The target is a barstar (barnase inhibitor) domain-containing protein from Gordonia. Barstar itself is known as the natural inhibitor of the ribonuclease barnase. All structures and binding effects described here are computed; none were measured.

Target sequence: MSPGVNDFLRATLHGGPAIALTSARLRNPGSGDPGLVARRIDGASARTLPGLFEAYAWAWDFPGYFGGNKDAFNDCMTDLDDGRFSPAGGTATTGFLTVVTRAEQFLADAPPADRAWFAQSQAGYRDDYRTVNAYGADRPVPLQFGVVLHTDLSHLRTVTDRWRAAGASPAVLITNGKD

The starting design is a minibinder of 63 residues, and it served as the first template, meaning the best design so far, on which each variant was built.

Starting design: VSRRSDDDFDYDLDELEAFAADLLADPKIDPDLYATLQSELDYYNRRHGTDWTLDEILDRARQ

The predicted pose of the binder on its target:
């Protein structure tokens, strides 16, 4: 059985890749986990770093004082478990997932250093969320954290090469018709 | 290129062949991408009642 989104997220609890790549259809990603909080970003809206800041701020409802810089982005991304995002019905939060569609356009106009920064940052957020009793965190259980980059098969090699060059070791998800 | 608005889509044989050609153009063998091609070919075969092998698709892509 090929790994899917849920296996990818589960592995992040143990230091597995924070970024996944796929050309397979994603029907209700993470649907087997009612505690997962998921948000969707159109890669076409985030071709540059400023565009990424705007897209994330909208998708994750960053506070109005968000300054649109790397340090502010790190602060906002490490605070998703501050009570603003709760799964329906009082279900305990199990993690956070960002799904980027049209990933061939995501940070495509950004300098390579900004793509490397993004990849390194996601790994950092993964490590923060999987840490129990981390300094400054009120987290009784470890949380999953990941990004799924979705692109068409015609772009998959290019997108894979790009994110490997950025220093990500992305999980390539090959599941078809199963999540 | 995704051409369907629904969650359920599949790649046609020409698209699989084009991806195979893209993989063949790379001097490095990427096991994850070859596994992707095999998985999409398996799905194609199930939906169309065919039995294309990976070697056959790679051979077509070399032409």
């Amino acid at each position: 059985m090929s790994p899917g989104v849920n296996d990818f997220l589960r592995a992040t609890l143990h230091g597995g890749p924070a970024i996944a790549l796929t050309s397979a259809r994603l029907r209700n990603p993470g649907s087997g986990d009612p505690g997962l909080v998921a948000r969707r970003i159109d890669g076409a809206s985030a071709r540059t770093l400023p565009g990424l800041f705007e897209a994330y701020a909208w998708a994750w409802d960053f506070p109005g004082y968000f300054g649109g810089n790397k340090d502010a982005f790190n602060d906002c991304m490490t605070d998703l478990d501050d009570g603003r995002f709760s799964p329906a019905g009082g279900t305990a939060t199990t993690g956070f997932l960002t799904v980027v569609t049209r990933a061939e356009q995501f940070l495509a106009d950004a300098p390579p250093a900004d793509r490397a920064w993004f990849a390194q940052s996601q790994a950092g957020y993964r490590d923060d969320y999987r840490t129990v009793n981390a300094y400054g965190a009120d987290r009784p259980v470890p949380l999953q954290f990941g990004v799924v980059l979705h692109t068409d098969l015609s772009h998959l090699r290019t997108v894979t090469d790009r994110w490997r060059a950025a220093g990500a070791s992305p999980a390539v998800l090959i599941t078809n018709g199963k999540d | 290129v995704s051409r369907r608005s629904d969650d359920d889509f599949d790649y046609d044989l020409d698209e699989l062949e084009a991806f195979a050609a893209d993989l063949l153009a790379d001097p490095k063998i990427d096991p994850d991408l070859y596994a992707t091609l095999q998985s999409e070919l398996d799905y194609y075969n199930r939906r169309h009642g065919t039995d294309w092998t990976l070697d056959e698709i790679l051979d077509r892509a070399r032409q």

In its modelled pose, an acidic loop near the binder's start lay along the target's arginines. Binder D7 made a backbone hydrogen bond to target R25 and lay against R27, D8 formed a salt bridge with R27, and F9 rested on R25. On the first helix, F19 covered target L153 and L156, while D22 paired with R157. D26, in the loop that follows, also paired with R157 but sat near the like-charged D161. D30 and D32 both reached target R164. On the second helix, L33 and T36 met L156, S39 touched I174, and Y43 lay against R25 and N176.

## D7H

This substitution replaced a loop aspartate with histidine. D7 contacted target R25 through its backbone and R27 through packing. The model said that D7H greatly weakened the predicted interface, so the starting design remained the template. No reliable pose emerged, so the histidine's contacts are unknown. A likely reason is the loss of negative charge beside two arginines.

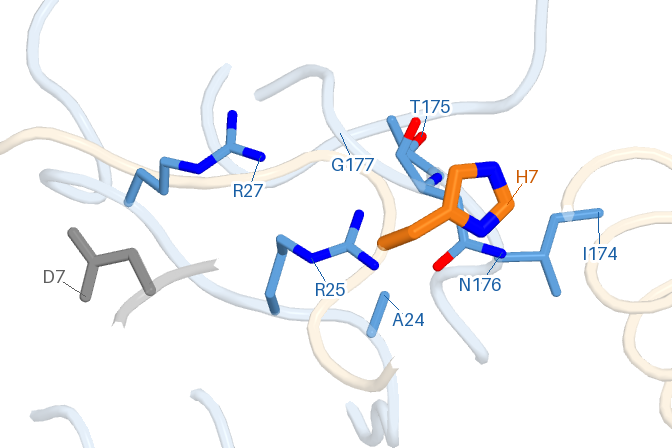
Close-up of D7H laid onto the earlier pose, with the old side chain gray, the new one orange and target residues, including R25 and R27, blue. In every panel, a dashed line is a polar contact in that particular model; the text counts only contacts that most of the models share.

## F9V, D22E, D30E and A35D

Four substitutions came together. F9 lay on target R25, D22 paired with R157, and D30 paired with R164 while sitting near D161. A35, on the second helix, only brushed I174. The predicted effect of the set was strongly unfavorable for binding, and the template stayed unchanged. The new contacts could not be placed with confidence. Valine lacks phenylalanine's aromatic ring, and A35D put a charge near a greasy residue; either may have hurt, but the set does not separate them.

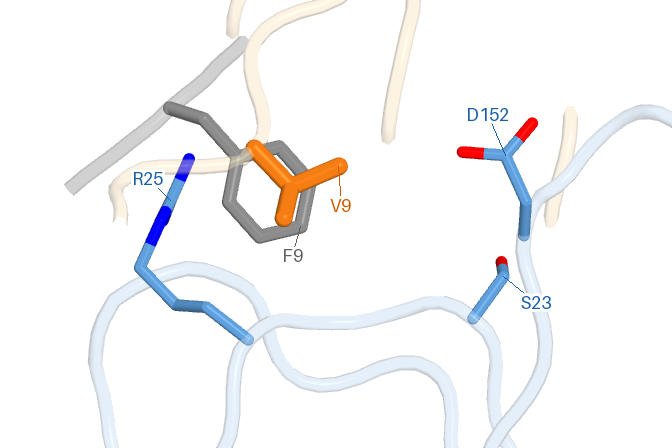
Close-up of F9V laid onto the earlier pose, with target S23, R25 and D152.

## D10W, L16Y, A35L and S39A

D10 grazed target R25, L16 grazed L153, and A35 grazed I174, which S39 also contacted more firmly. In comparison to the template, the variant carrying all four substitutions showed a large predicted loss of affinity for the target. It was set aside, with no dependable pose to show what the new side chains did. Three of the four were bulkier than the originals, so crowding is one possible cause, though no single change can be blamed.

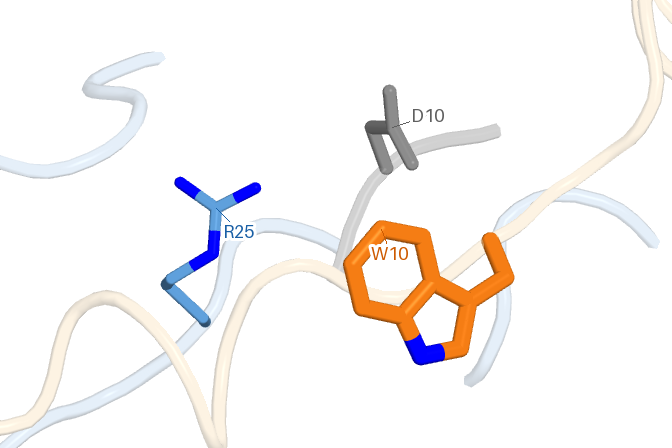
Close-up of D10W laid onto the earlier pose, with target R25.

## E40D

E40, on the second helix, made only slight contact with target S23 and A24. Aspartate keeps the negative charge on a shorter side chain. It seemed, from the prediction, that the E40D variant bound the target far less strongly than the template, which therefore stayed in place. The new residue's contacts were left unresolved. Since the charge was unchanged, the shorter reach is the likelier problem.

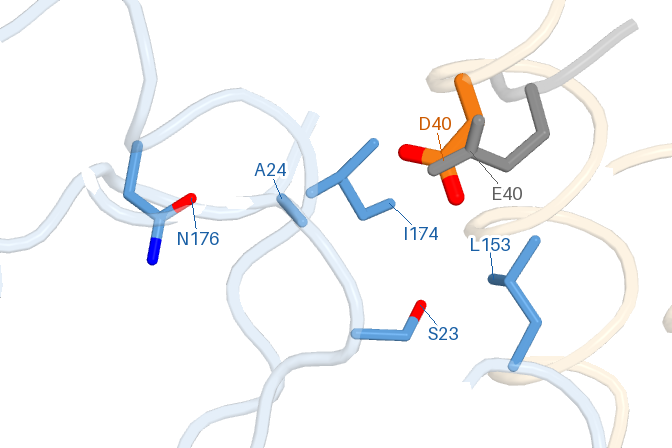
Close-up of E40D, with target S23, A24, L153, I174 and N176.

## V1L, F9M, E15Q and F19L

V1 had no steady contact with the target. F9 lay on R25, E15 lightly touched L153, and F19 covered L153 and L156. There was reason to expect, from the model, that the four substitutions together made binding much weaker, and the template was kept. The prediction gave no trustworthy contacts for the replacements. Two aromatic rings were lost at once, which may have cost contact area, but the individual effects remain unknown.

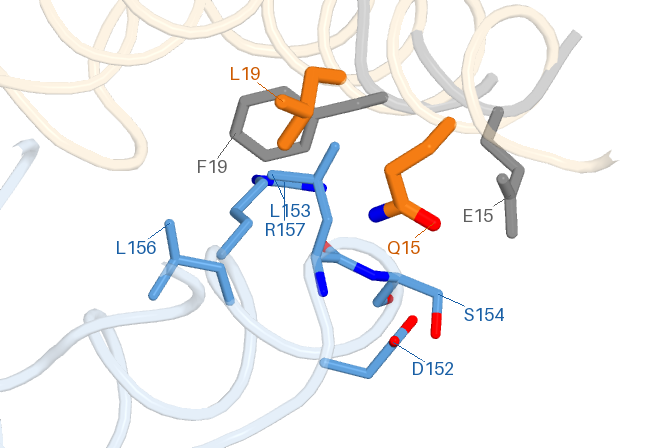
Close-up of E15Q and F19L laid onto the earlier pose, with target D152, L153, S154, L156 and R157.

## L16R

L16 sat on the first helix, in light contact with target L153. Arginine is longer and positively charged. The model said that L16R greatly weakened the predicted interface, and the starting design again remained the template. Where the arginine settled could not be determined. A charged side chain probably suits the neighborhood of a greasy leucine poorly.

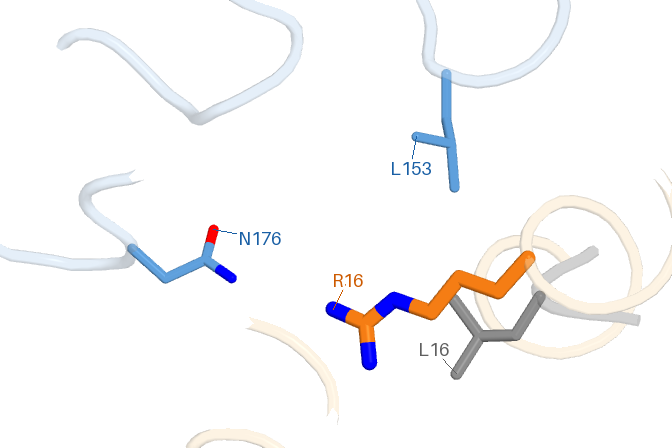
Close-up of L16R laid onto the earlier pose, with target L153 and N176.

## V1I and Y43F

V1 lacked a steady target contact, while Y43, on the second helix, lay against R25 and N176. Phenylalanine keeps the ring but drops the hydroxyl. The predicted effect of the pair was unfavorable for binding, and neither substitution was carried forward. The new contacts were too uncertain to describe. Losing a polar group near N176 may have mattered, though V1I was not tested separately.

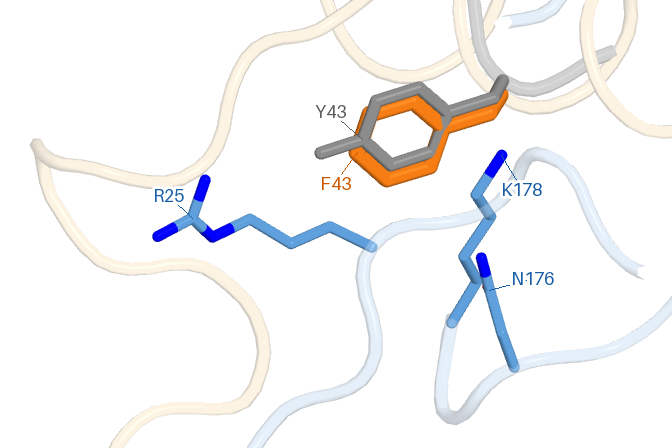
Close-up of Y43F, with target R25, N176 and K178.

## A25S and D26Y

A25, on the first helix, had no steady target contact. D26, in the following loop, paired with R157 but sat close to D161, an acid facing an acid. In comparison to the template, the variant carrying both substitutions showed a predicted gain in affinity for the target, and it became the new template. S25 still made no steady contact. Y26 exchanged the salt bridge for a hydrogen bond to R157 and lay against it, while L33 lost its contact with T160. Removing the like charge near D161 while keeping a hold on R157 may have helped; A25S cannot be excluded as a contributor.

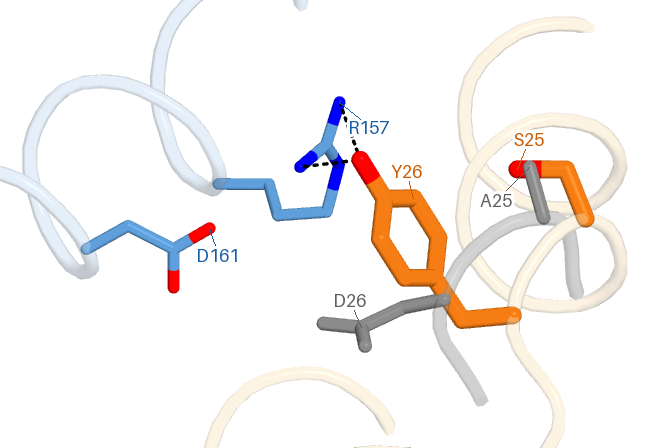
Close-up of D26Y and A25S, with target R157 and D161.

## D8G

On this template, D8 in the acidic loop made only slight contact with target R25. Glycine removes the whole side chain. It seemed, as modelled, that the D8G variant bound the target less strongly than the template, and aspartate was retained. The glycine's surroundings were not reliably predicted. The missing negative charge near an arginine is a plausible cause.

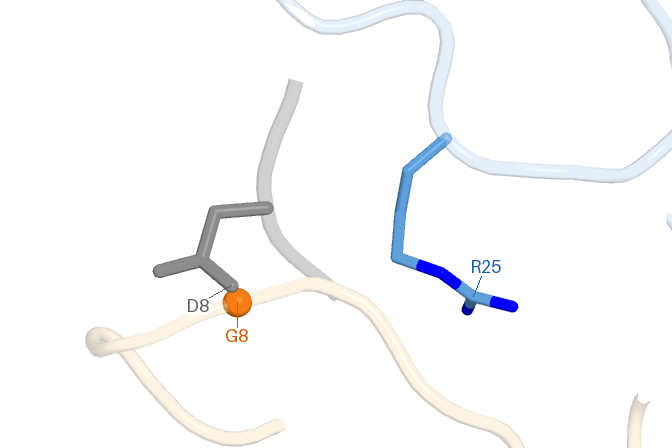
Close-up of D8G laid onto the earlier pose, with target R25.

## T36V

T36 faced target L156 from the second helix. Valine is similar in size but has a methyl group in place of the hydroxyl. There was reason to expect, from the prediction, that T36V made binding to the target much stronger, and it was carried forward into a new template. V36 kept the same contact with L156. A fully nonpolar side chain probably suits this leucine better than one with a polar group.

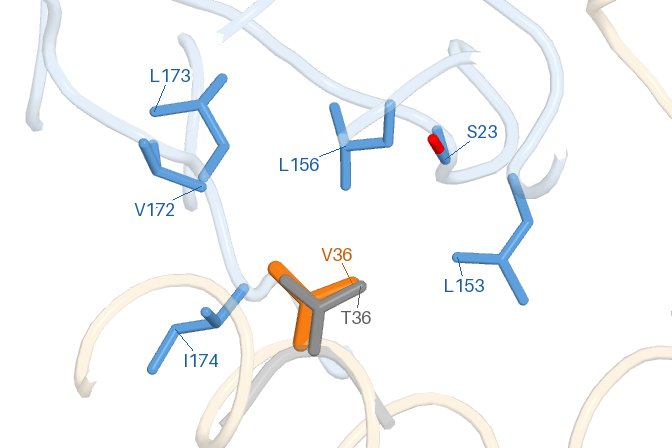
Close-up of T36V, with target S23, L153, L156, L173 and I174.

## D8G on the new template

The same substitution was applied after the change at position 36. D8 now lightly touched both target R25 and R27. The model said that D8G weakened the predicted interface, so the template kept its aspartate. G8 made no steady contact, and neighboring D6 lost its backbone hydrogen bond with L26 and its salt bridge with R40. Losing acidic contacts with the target's arginines fits the decline.

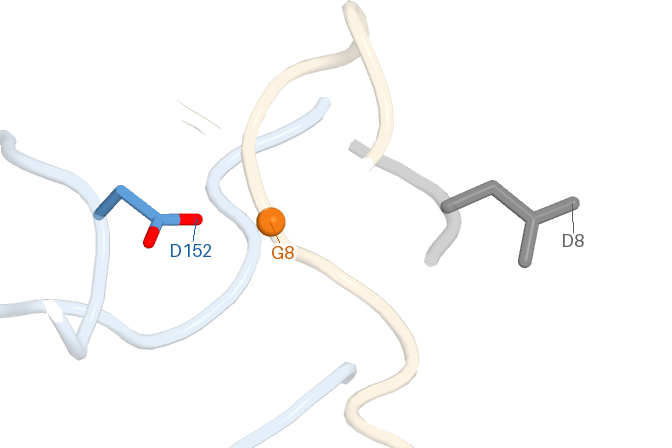
Close-up of D8G, with the old binder laid onto the new pose, and target D152.

## Y26D

This substitution restored the original aspartate at position 26, where Y26 had hydrogen-bonded to target R157 and lain against it. The predicted effect was neutral for binding, and the template retained tyrosine. D26 regained its salt bridge with R157 but again sat near D161. F9 lost its backbone hydrogen bond to R25, and E40 lost its salt bridge with the same arginine. The gain and the losses may roughly have cancelled.

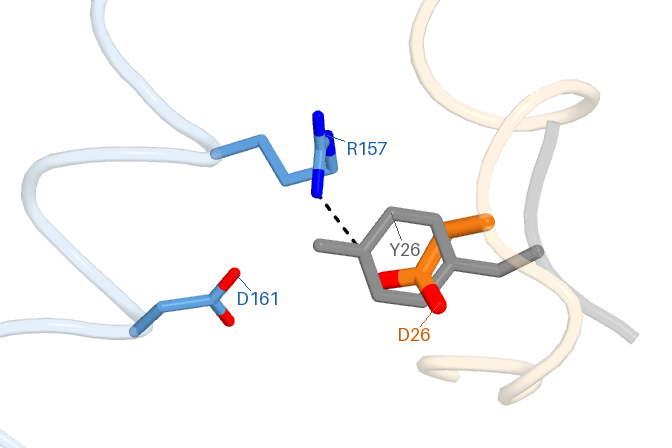
Close-up of Y26D, with target R157 and D161.

## R3K, D32E, E40L and Y43H

R3 had no steady target contact. D32 paired with R164 and lay against V172, E40 paired with R25, and Y43 lay on R25. In comparison to the template, the variant carrying all four substitutions showed a large predicted loss of affinity for the target, and none was kept. E32 held its predecessor's contacts and K3 still had none. L40 moved onto L153, while the H43 side chain bonded to the backbone of T175. The whole pose shifted, and D6 lost R40 and L26. Removing the charge that E40 offered to R25 may have contributed, but the set cannot isolate it.

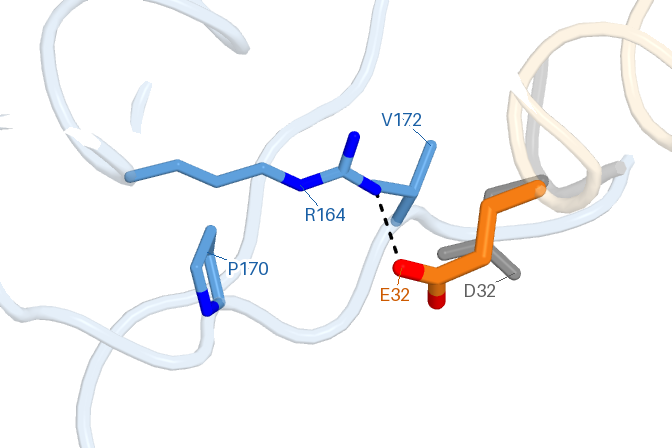
Close-up of D32E, with target R164, P170 and V172.

## D6E, Y26D, V36A and I57V

D6 made a backbone hydrogen bond with target L26 and a salt bridge with R40. Y26 held R157, V36 lay on L156, and I57, on the third helix, had no steady contact. It seemed, in the prediction, that this variant bound the target about as strongly as the template, which was left unchanged. E6 kept both bonds and added contact with T101 and H150. D26 held nothing steadily, A36 only skimmed L156 and I174, and V57 made no contact. The longer E6 may have offset the smaller A36, but that is only an inference.

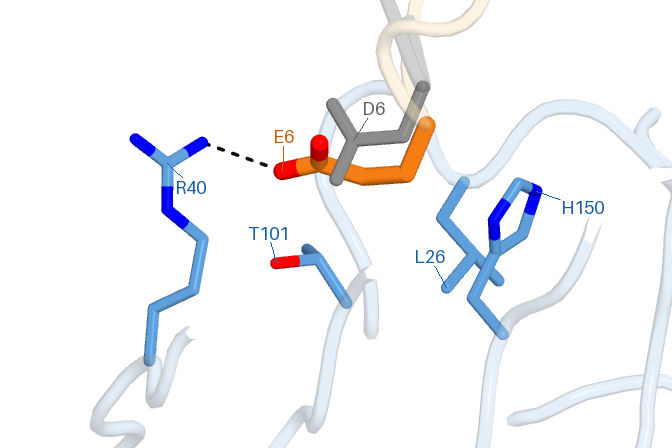
Close-up of D6E, with target L26, R40, T101 and H150.

## D6E and D8G

Here D6E was paired with the glycine at position 8. D6 held target L26 and R40, and D8 lightly touched R25 and R27. There was reason to expect, from the model, that the pair made binding weaker, and the template was kept. E6 now barely reached R40, while G8 skimmed A24, R25, L26 and H150. F9 and E40 also lost their bonds to R25. The missing charge at position 8 is again a plausible cause, though the two changes were not separated.

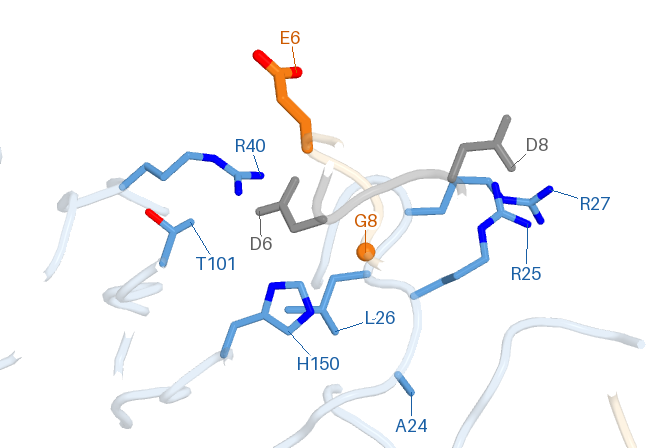
Close-up of D6E and D8G, with target R25, L26, R27, R40, T101 and H150.

## Y26W

Y26 hydrogen-bonded to target R157 and lay against it. Tryptophan is a larger aromatic residue without the hydroxyl. The model said that Y26W greatly weakened the predicted interface, and tyrosine stayed in the template. W26 still lay on R157 but made no hydrogen bond, and D6 and F9 lost their packing on L26 and A24. The lost polar contact, the added bulk, or both may explain the drop.

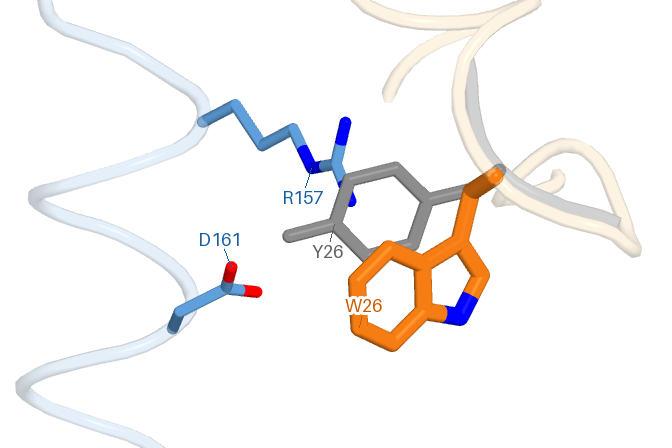
Close-up of Y26W, with target R157 and D161.

## D51N

D51 lay in a loop with no steady target contact. Asparagine is similar in size but uncharged. The predicted effect of D51N was neutral for binding, and it was not carried forward. N51 also made no contact. Elsewhere, D7 gained R27, Y43 gained G177, and F9 lost A24. A position this far from the target would be expected to matter little.

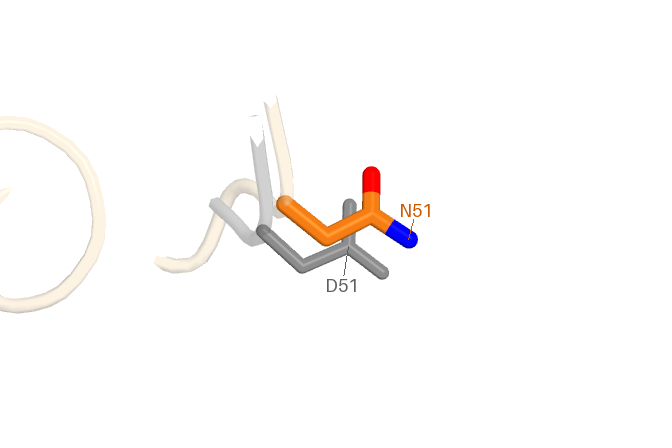
Close-up of D51N, where no target residue is close enough to be drawn.

## D6E, D22Q, Y26D and Y44H

D6 held target L26 and R40, D22 paired with R157, and Y26 hydrogen-bonded to R157. Y44 had no steady contact. In comparison to the template, the variant carrying all four substitutions showed a predicted gain in affinity for the target, and it became the new template. E6 kept its bonds and added T101 and H150. The Q22 side chain bonded to the backbone of S154, D26 formed a salt bridge with R157, and H44 touched nothing steadily. Y11 lost its packing on S23, and S39 its packing on I174. The longer E6 may have helped by reaching more of the target, but the credit cannot be divided.

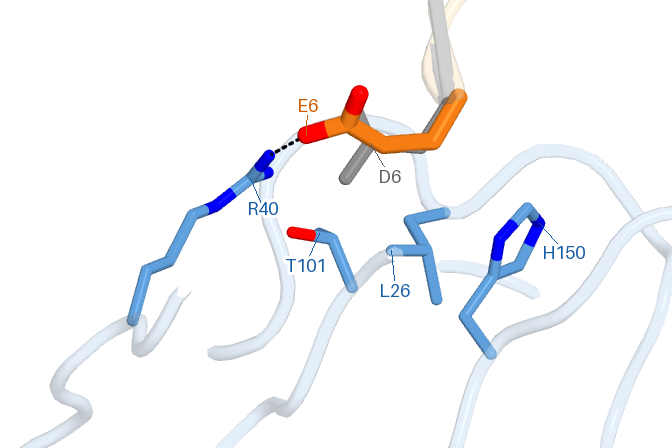
Close-up of D6E, with target L26, R40, T101 and H150.

## What this target wants from a binder

The last variant was the overall best, with a predicted advantage over the starting design that was large.

Final design: VSRRSEDDFDYDLDELEAFAAQLLSDPKIDPDLYAVLQSELDYHNRRHGTDWTLDEILDRARQ

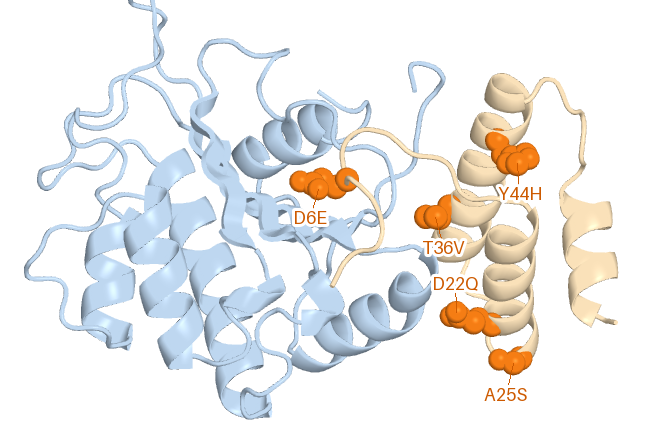
The whole final complex, with the target pale blue, the binder pale orange and the side chains that differ from the start shown as orange spheres.

The predictions favor acidic side chains opposite the target's arginines. In the final model, binder E6 pairs with R40, D26 with R157, D30 and D32 with R164, and E40 with R25. Length matters as well as charge: shortening E40 alone was predicted to be very costly. Position 6 appears to accept glutamate, though that change was never tried alone. Position 8 favors aspartate over glycine, which fared worse on two templates and again alongside D6E.

Around target L153 and L156, the predictions favor nonpolar side chains. V36 has the clearest support, and arginine in place of L16 was strongly disfavored. F19 and L33 also cover this patch, but F19 was changed only within a group and L33 never. Aromatic F9 and Y43 lie against R25, and groups that replaced them fared worse, so keeping them is a cautious choice.

Near R157, position 26 accepts either aspartate or tyrosine with little predicted difference on the later template, but not tryptophan. Q22 appears in the best design, although its own effect is unknown. What to avoid is losing acids that face arginines, placing charge against the leucine patch, and adding bulk at position 26. Acids near target D152 or D161 deserve care, since like charges repel, yet D26 and D30 remain useful where they also reach an arginine.